A phenylalanine near the start of the target's chain, the second of an aromatic pair, stands out in a site that mixes oily helical surfaces with acidic side chains. The target is an XRE family transcriptional regulator from Phaeodactylibacter, possibly just one domain of it, and its partner is a 66-residue minibinder. All structures and binding changes here come from a computational model, not from measurements.

Target sequence: METYPDIPSFFAEQGPEPIERFVSLNLDLSQRIYTLLQERSWSESDLARALSITEAEVSLRLGGTYDWRLREVVELEVVLGGALIMITE

Starting binder: SLLFESEEQRRPYKQFPVALLMLKEEFPDKVSDDFYHRMALIGKKYKSEEELKEFFKKILEEVKNQ

Predicted complex (target, then binder):
């Protein structure tokens, strides 16, 4: 796609559906991850250590803009001991 | 505990990264991944939709003036 709506105007309207759904899913994922962290009494620092990445990188990934790789999501499920994704019928 | 207690509370924090991603796709040569992520993180610090809109206008001017 080479044409987009005027960017300032979409603060009053929804953006393209794939972008809207991506960001919404990303925020939902972050919320679920924080829930699992809370259940384990883990900080973002604890998660960073478990994933062998920096705390800054954890913060970046949880901010709603990160394009998660499927393997990264599955690693989180294993590390955190809880489901993050499900395939619906 | 949850990040947001309601969809109304959540909405501006969804709209801002949506705007940033559209901007990055519109101007991929001017908006680096690093810039995009840094702006998204700064945006999380604002408390209202009005502040987020004003911040986005500044980002847009910055990108347009490159």
């Amino acid at each position: 796609m080479e044409t987009y709506p005027d960017i300032p105007s979409f603060f009053a309207e929804q953006g393209p559906e794939p972008i809207e759904r991506f960001v919404s899913l990303n925020l939902d994922l972050s919320q679920r991850i924080y829930t699992l962290l809370q259940e384990r009494s883990w900080s973002e620092s604890d998660l960073a250590r478990a994933l062998s990445i920096t705390e800054a990188e954890v913060s970046l990934r949880l901010g709603g803009t990160y394009d998660w790789r499927l393997r990264e999501v599955v690693e989180l499920e294993v590390v955190l001991g809880g489901a993050l994704i499900m395939i619906t019928e | 505990s949850l990040l947001f207690e309601s969809e109304e509370q959540r909405r501006p924090y969804k709209q801002f990264p949506v705007a940033l991603l559209m901007l990055k796709e519109e101007f991929p040569d001017k908006v680096s991944d690093d810039f995009y992520h840094r702006m998204a993180l700064i945006g999380k610090k604002y408390k209202s939709e009005e502040e987020l809109k004003e911040f986005f206008k500044k980002i847009l001017e910055e990108v347009k003036n490159q």

That phenylalanine is the target's F11, and the binder's first and third helices both reach it. The first also runs along the target from I19 to D28, while the second lies by target residues S59 to T65. Each step makes one substitution in the best design so far.

What happens with L3→M, in the binder's opening loop?

Prediction: Computed binding holds steady. Leucine rests against the target's Q31 and Y34, while the more flexible methionine keeps only Q31. Losing the tyrosine contact seems to cost little, but nothing is gained and leucine stays.

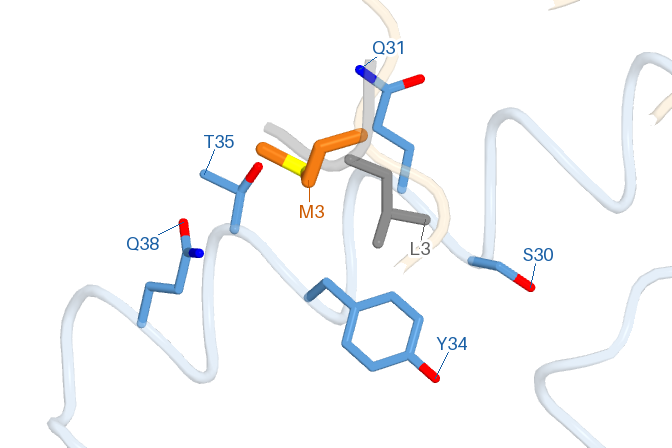
L3→M, with the old side chain in gray, the new one in orange, and target residues including Q31 and Y34 in blue. Throughout, dashed lines are the polar contacts of just the one model drawn; the text counts only contacts that most of the models share.

How does R10→L in the first helix fare?

Prediction: This is expected to be a weaker binder. Arginine forms a salt bridge with the target's D28, hydrogen bonds to S24 and lies against L27. Leucine only grazes L27, and the binder's K14 also loses its salt bridge to target E20 and its contact with V23. The binder's L2 picks up target Y34, but the lost polar network probably matters more. Arginine stays.

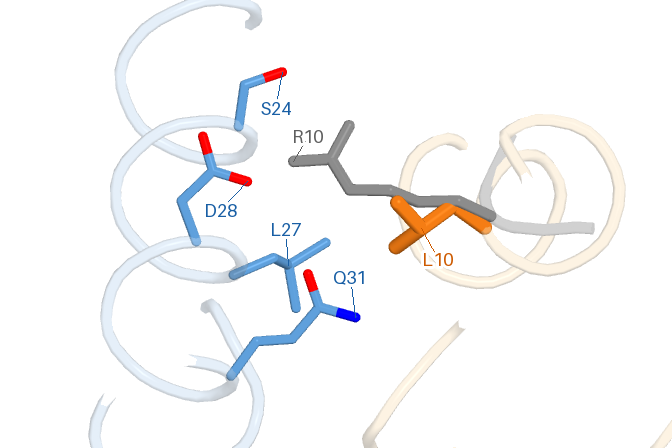
R10→L beside the target's S24, L27 and D28.

What does F56→Y do in the third helix?

Prediction: The design is predicted to bind about as well as before. Phenylalanine touches the target's I7 and F11, whereas tyrosine, the same ring with a hydroxyl, retains just I7. Either ring appears acceptable, and phenylalanine remains.

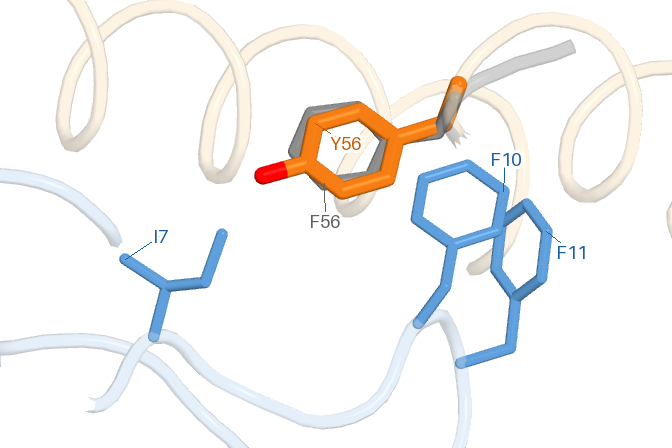
F56→Y with the target's I7, F10 and F11.

And the binder's L60→F, one turn farther along?

Prediction: There is no real change in computed binding. Leucine brushes the target's P8, and the larger phenylalanine settles against Y4 instead. The aromatic pairing brings no evident advantage and is not kept.

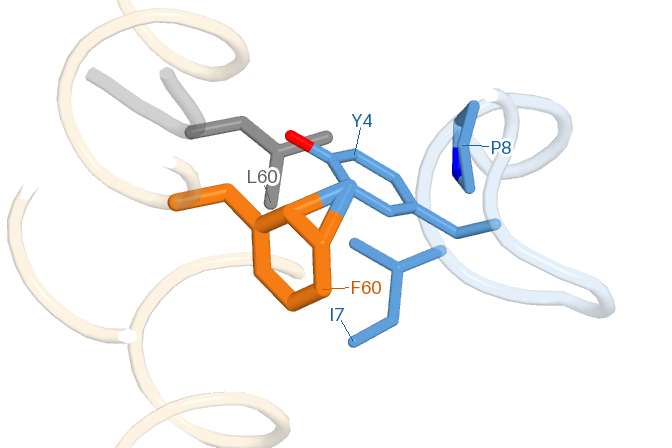
The binder's L60→F near the target's Y4, I7 and P8.

Back in the opening loop, what about L3→I?

Prediction: The complex is expected to be about as stable. Isoleucine, which branches closer to the backbone, gives up leucine's packing against the target's Q31 and Y34 for a glancing touch on Q38. This suggests that the exact fit here matters little. Leucine stays.

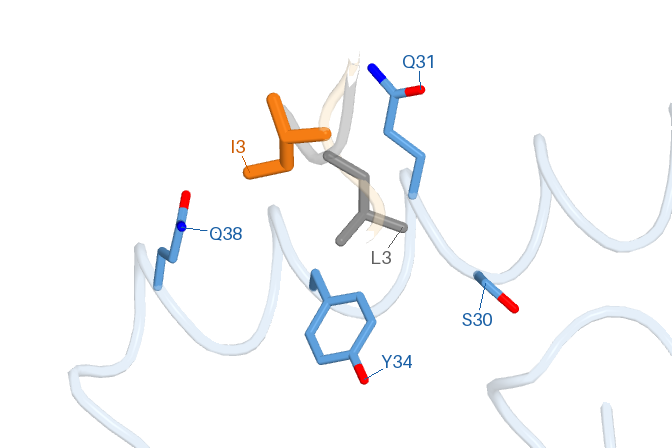
L3→I among the target's Q31, Y34 and Q38.

What comes of P17→A, within the first helix?

Prediction: This substitution is predicted to boost binding. Both residues sit against the target's V23, so the differences lie elsewhere. The binder's F4 and Y13 now meet target L27, and Y13 hydrogen bonds to the backbone of target G63, although binder K14 loses V23.

Proline lacks the amide hydrogen that a regular helix uses and often bends one. Alanine may let this helix settle so that its neighbors fit better. A17 is carried forward.

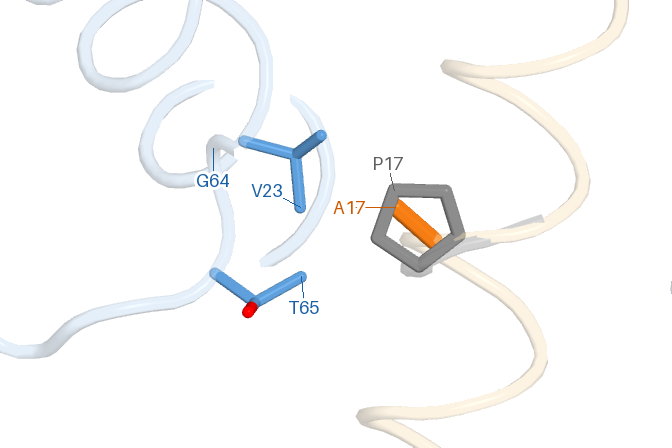
P17→A facing the target's V23, G64 and T65.

With A17 in place, how does L3→M turn out?

Prediction: Computed binding again stays level. Here leucine contacts only the target's Y34. Methionine adds L27, S30 and G63, plus a backbone hydrogen bond to Q31, and the binder's H37 gains a hydrogen bond to target T65. The contacts do not explain why this brings no benefit, and leucine is retained.

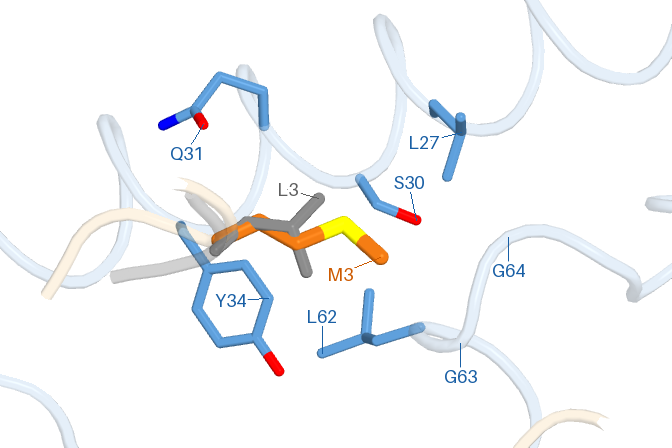
L3→M with target residues including L27, S30, Q31, Y34 and G63.

Does K30→I, in the loop after the first helix, make a difference?

Prediction: It is expected to bind much the same. Lysine's hydrogen bond to the target's Y4 disappears, and isoleucine finds no lasting partner. The binder's K64 also leaves Y4, while its K14 gains target S24. The Y4 contacts look dispensable, though lysine stays.

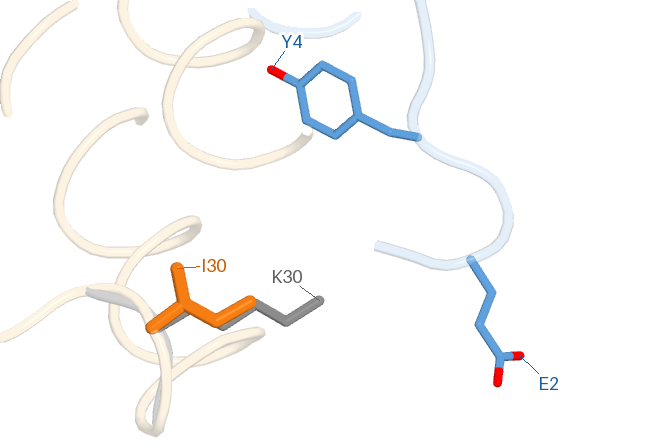
K30→I near the target's E2 and Y4.

What is the effect of A19→I in the first helix?

Prediction: Computed binding hardly moves. Alanine only skims the target's F11, while isoleucine presses against both F10 and F11. Other contacts come and go: binder K57 gains target I7, for example, and binder L41 loses target L60. These shifts may offset one another, and alanine remains.

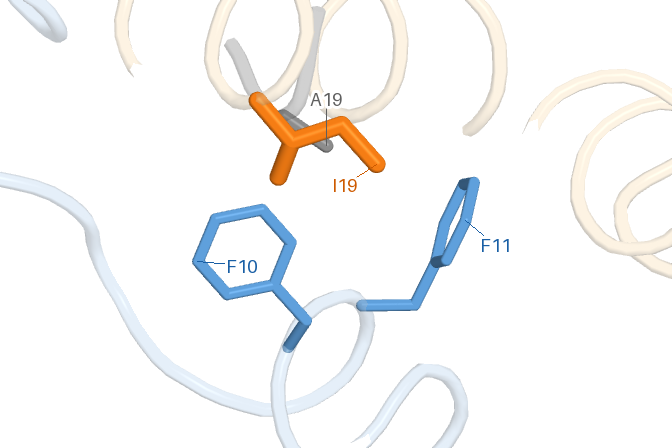
A19→I beside the target's F10 and F11.

How does the third helix take F56→P?

Prediction: This step is predicted to destabilize the complex severely. Proline keeps the target's F11 but loses I7, and the binder's F16 comes away from F11 amid other rearrangements. Since tyrosine was tolerated here, the likely trouble is that proline disrupts the helix while removing a large ring that supports it. Phenylalanine stays.

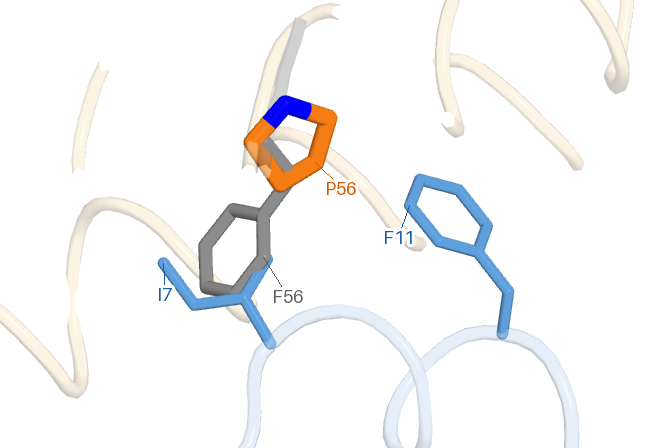
F56→P with the target's I7 and F11.

What follows from K53→Q in the same helix?

Prediction: The result is expected to be neither a stronger nor a weaker binder. Lysine lies against the target's F11, and glutamine touches both F11 and I7. A positive charge seems unnecessary for this contact, but the best design so far keeps its lysine.

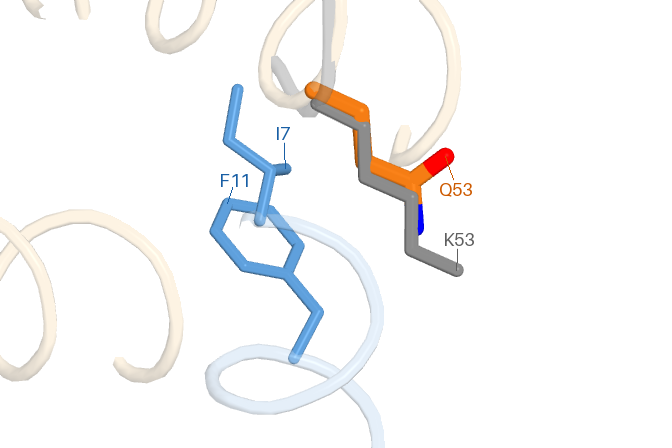
K53→Q next to the target's I7 and F11.

Where does Q15→I in the first helix lead?

Prediction: Predicted binding is essentially unchanged. Glutamine leans on the target's F11 and hydrogen bonds to its backbone, while isoleucine preserves only the packing. That bond may be worth little, as is common when water can take a partner's place. Glutamine remains.

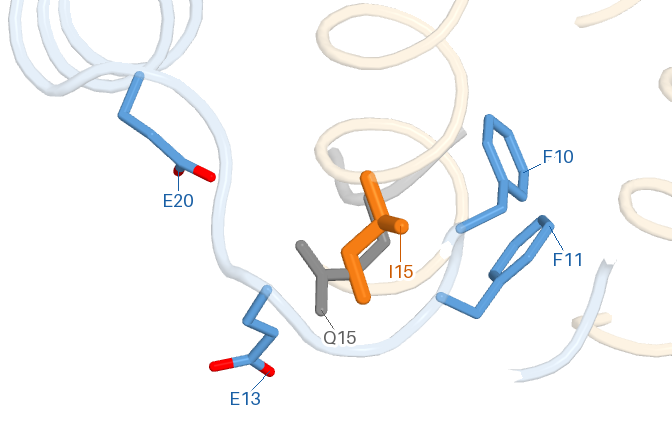
Q15→I with the target's F10, F11, E13 and E20.

Turning to the second helix, what does A40→R do?

Prediction: Computed binding goes down. Alanine fits against the target's T65, whereas arginine loses that contact and merely brushes S59 and G63. The binder's L21 and Y36 gain contacts with T65, but losses elsewhere include binder A17 against target V23. A long, charged side chain probably cannot fit where the surfaces come this close, so alanine stays.

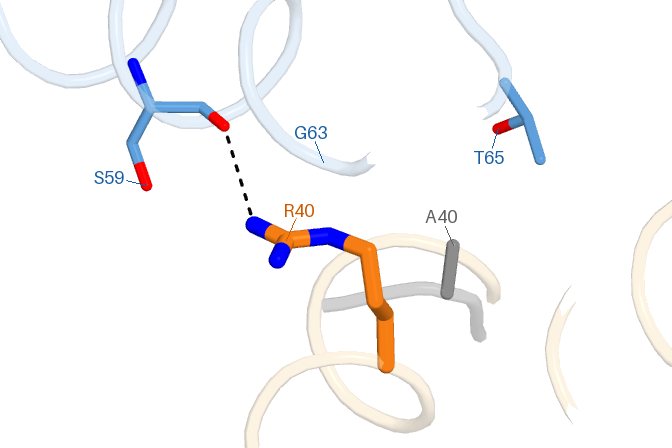
A40→R by the target's S59, G63 and T65.

What about L2→F, near the start of the binder?

Prediction: The design is predicted to bind comparably. Leucine's faint contacts with the target's Q31 and Q38 give way to similarly faint ones with Y34 and L62. Neither side chain seems to anchor the loop, and leucine is kept.

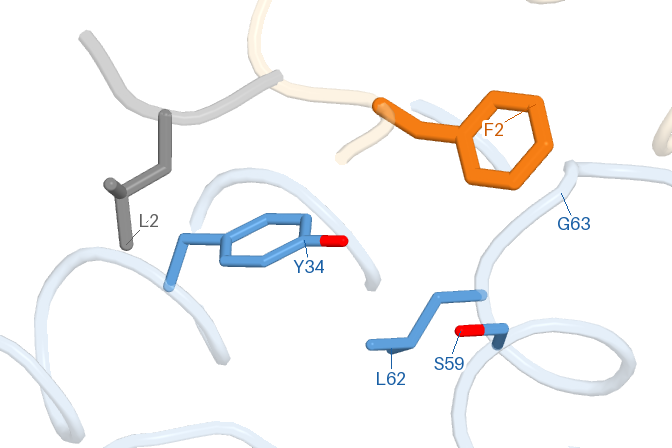
L2→F, with the old binder laid onto the new pose, near the target's Y34, S59, L62 and G63.

How does Y36→L in the second helix play out?

Prediction: It is predicted to stabilize the complex. Tyrosine rests on the target's T65 and hydrogen bonds to its backbone, while leucine scarcely reaches it. However, binder H37 gains a hydrogen bond to T65, and binder L41 and K14 meet target S59 and V23, respectively. Some contacts with target I19 and Y4 are lost.

The smaller, helix-friendly leucine may let the second helix seat better. The H37 bond alone is an unlikely explanation, since it also appeared with L3→M to no advantage. L36 is carried forward alongside A17.

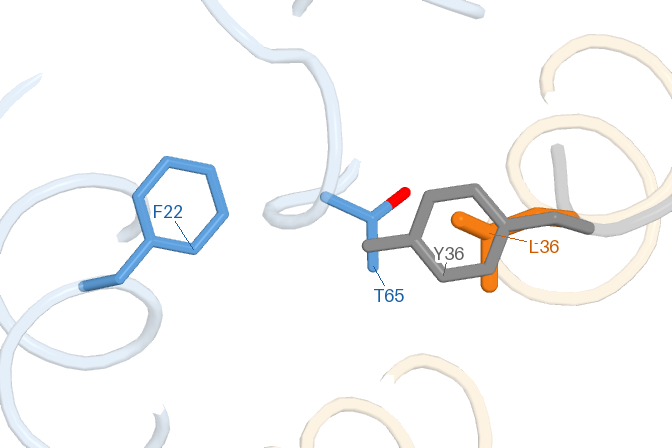
Y36→L beside the target's F22 and T65.

Does S1→G matter, at the very tip of the chain?

Prediction: Computed binding stays about where it was. Serine lightly touches the target's Q31, Y34 and Q38, and glycine makes no persistent contact. The terminus appears to contribute little, and serine stays.

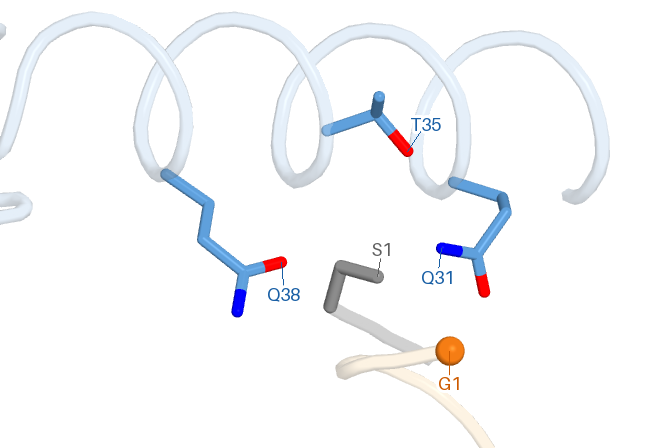
S1→G near the target's Q31, T35 and Q38.

What happens with E26→Q, late in the first helix?

Prediction: This is expected to be a similar binder. Glutamate has no regular partner on the target, while neutral glutamine lies against P5 and F10. The binder's L23, F27 and K30 also gain target contacts. The added contacts yield no clear benefit, so glutamate remains.

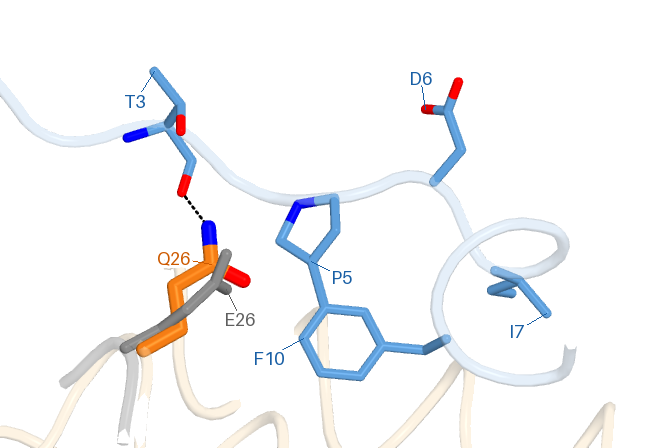
E26→Q with target residues including P5, I7 and F10.

And L23→M, a turn earlier?

Prediction: The complex is predicted to be about equally stable. By now leucine has no consistent contact with the target, and methionine just grazes F10, while binder L36 settles against target T65. One hydrophobic side chain seems as serviceable as the other, and leucine stays.

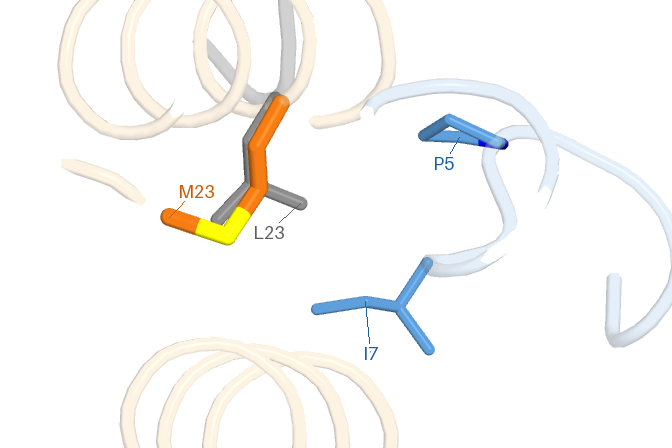
L23→M near the target's P5 and I7.

The best design overall is P17→A + Y36→L, which is predicted to bind far better than the starting binder, with a confidently modelled interface.

Final binder: SLLFESEEQRRPYKQFAVALLMLKEEFPDKVSDDFLHRMALIGKKYKSEEELKEFFKKILEEVKNQ

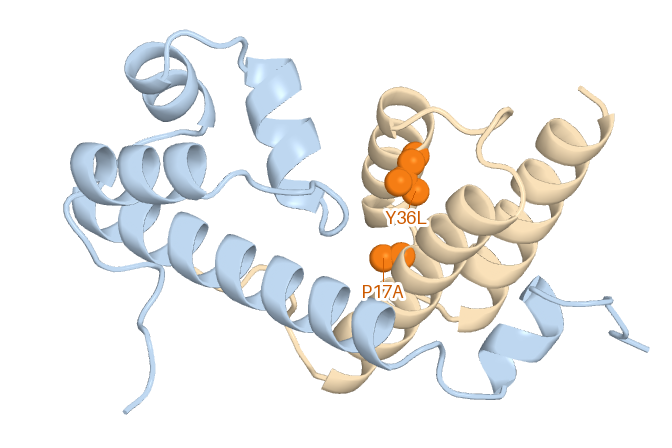
The whole final complex, with the target in pale blue, the binder in pale orange, and the side chains from P17→A + Y36→L as orange spheres.

For this target, the predictions favor a regular first helix that combines hydrophobic packing with positive charges. The binder's A17, V18 and L21 cover the target's I19, F22 and V23, while binder R10 and K14 pair with target D28 and E20. The binder's Y13 offers a ring to target L27 and a hydrogen bond to the G63 backbone. Around the target's F10 and F11, binder Q15, F16, M22 and K53 supply packing. Several of these roles rest on modelled contacts alone, since the positions were never varied.

At binder position 17 the predictions prefer alanine to proline, and at 36 leucine to tyrosine. They also favor a small residue at 40, which lies with H37 against the target's T65, and an aromatic one at 56, perhaps to support the fold. They argue against proline at these helical sites, a long charged residue at 40, and trading the arginine at 10 for leucine. Extra contacts from the opening loop or around the target's N-terminal region make little computed difference, so how the helices sit appears to matter more than how many residues they touch.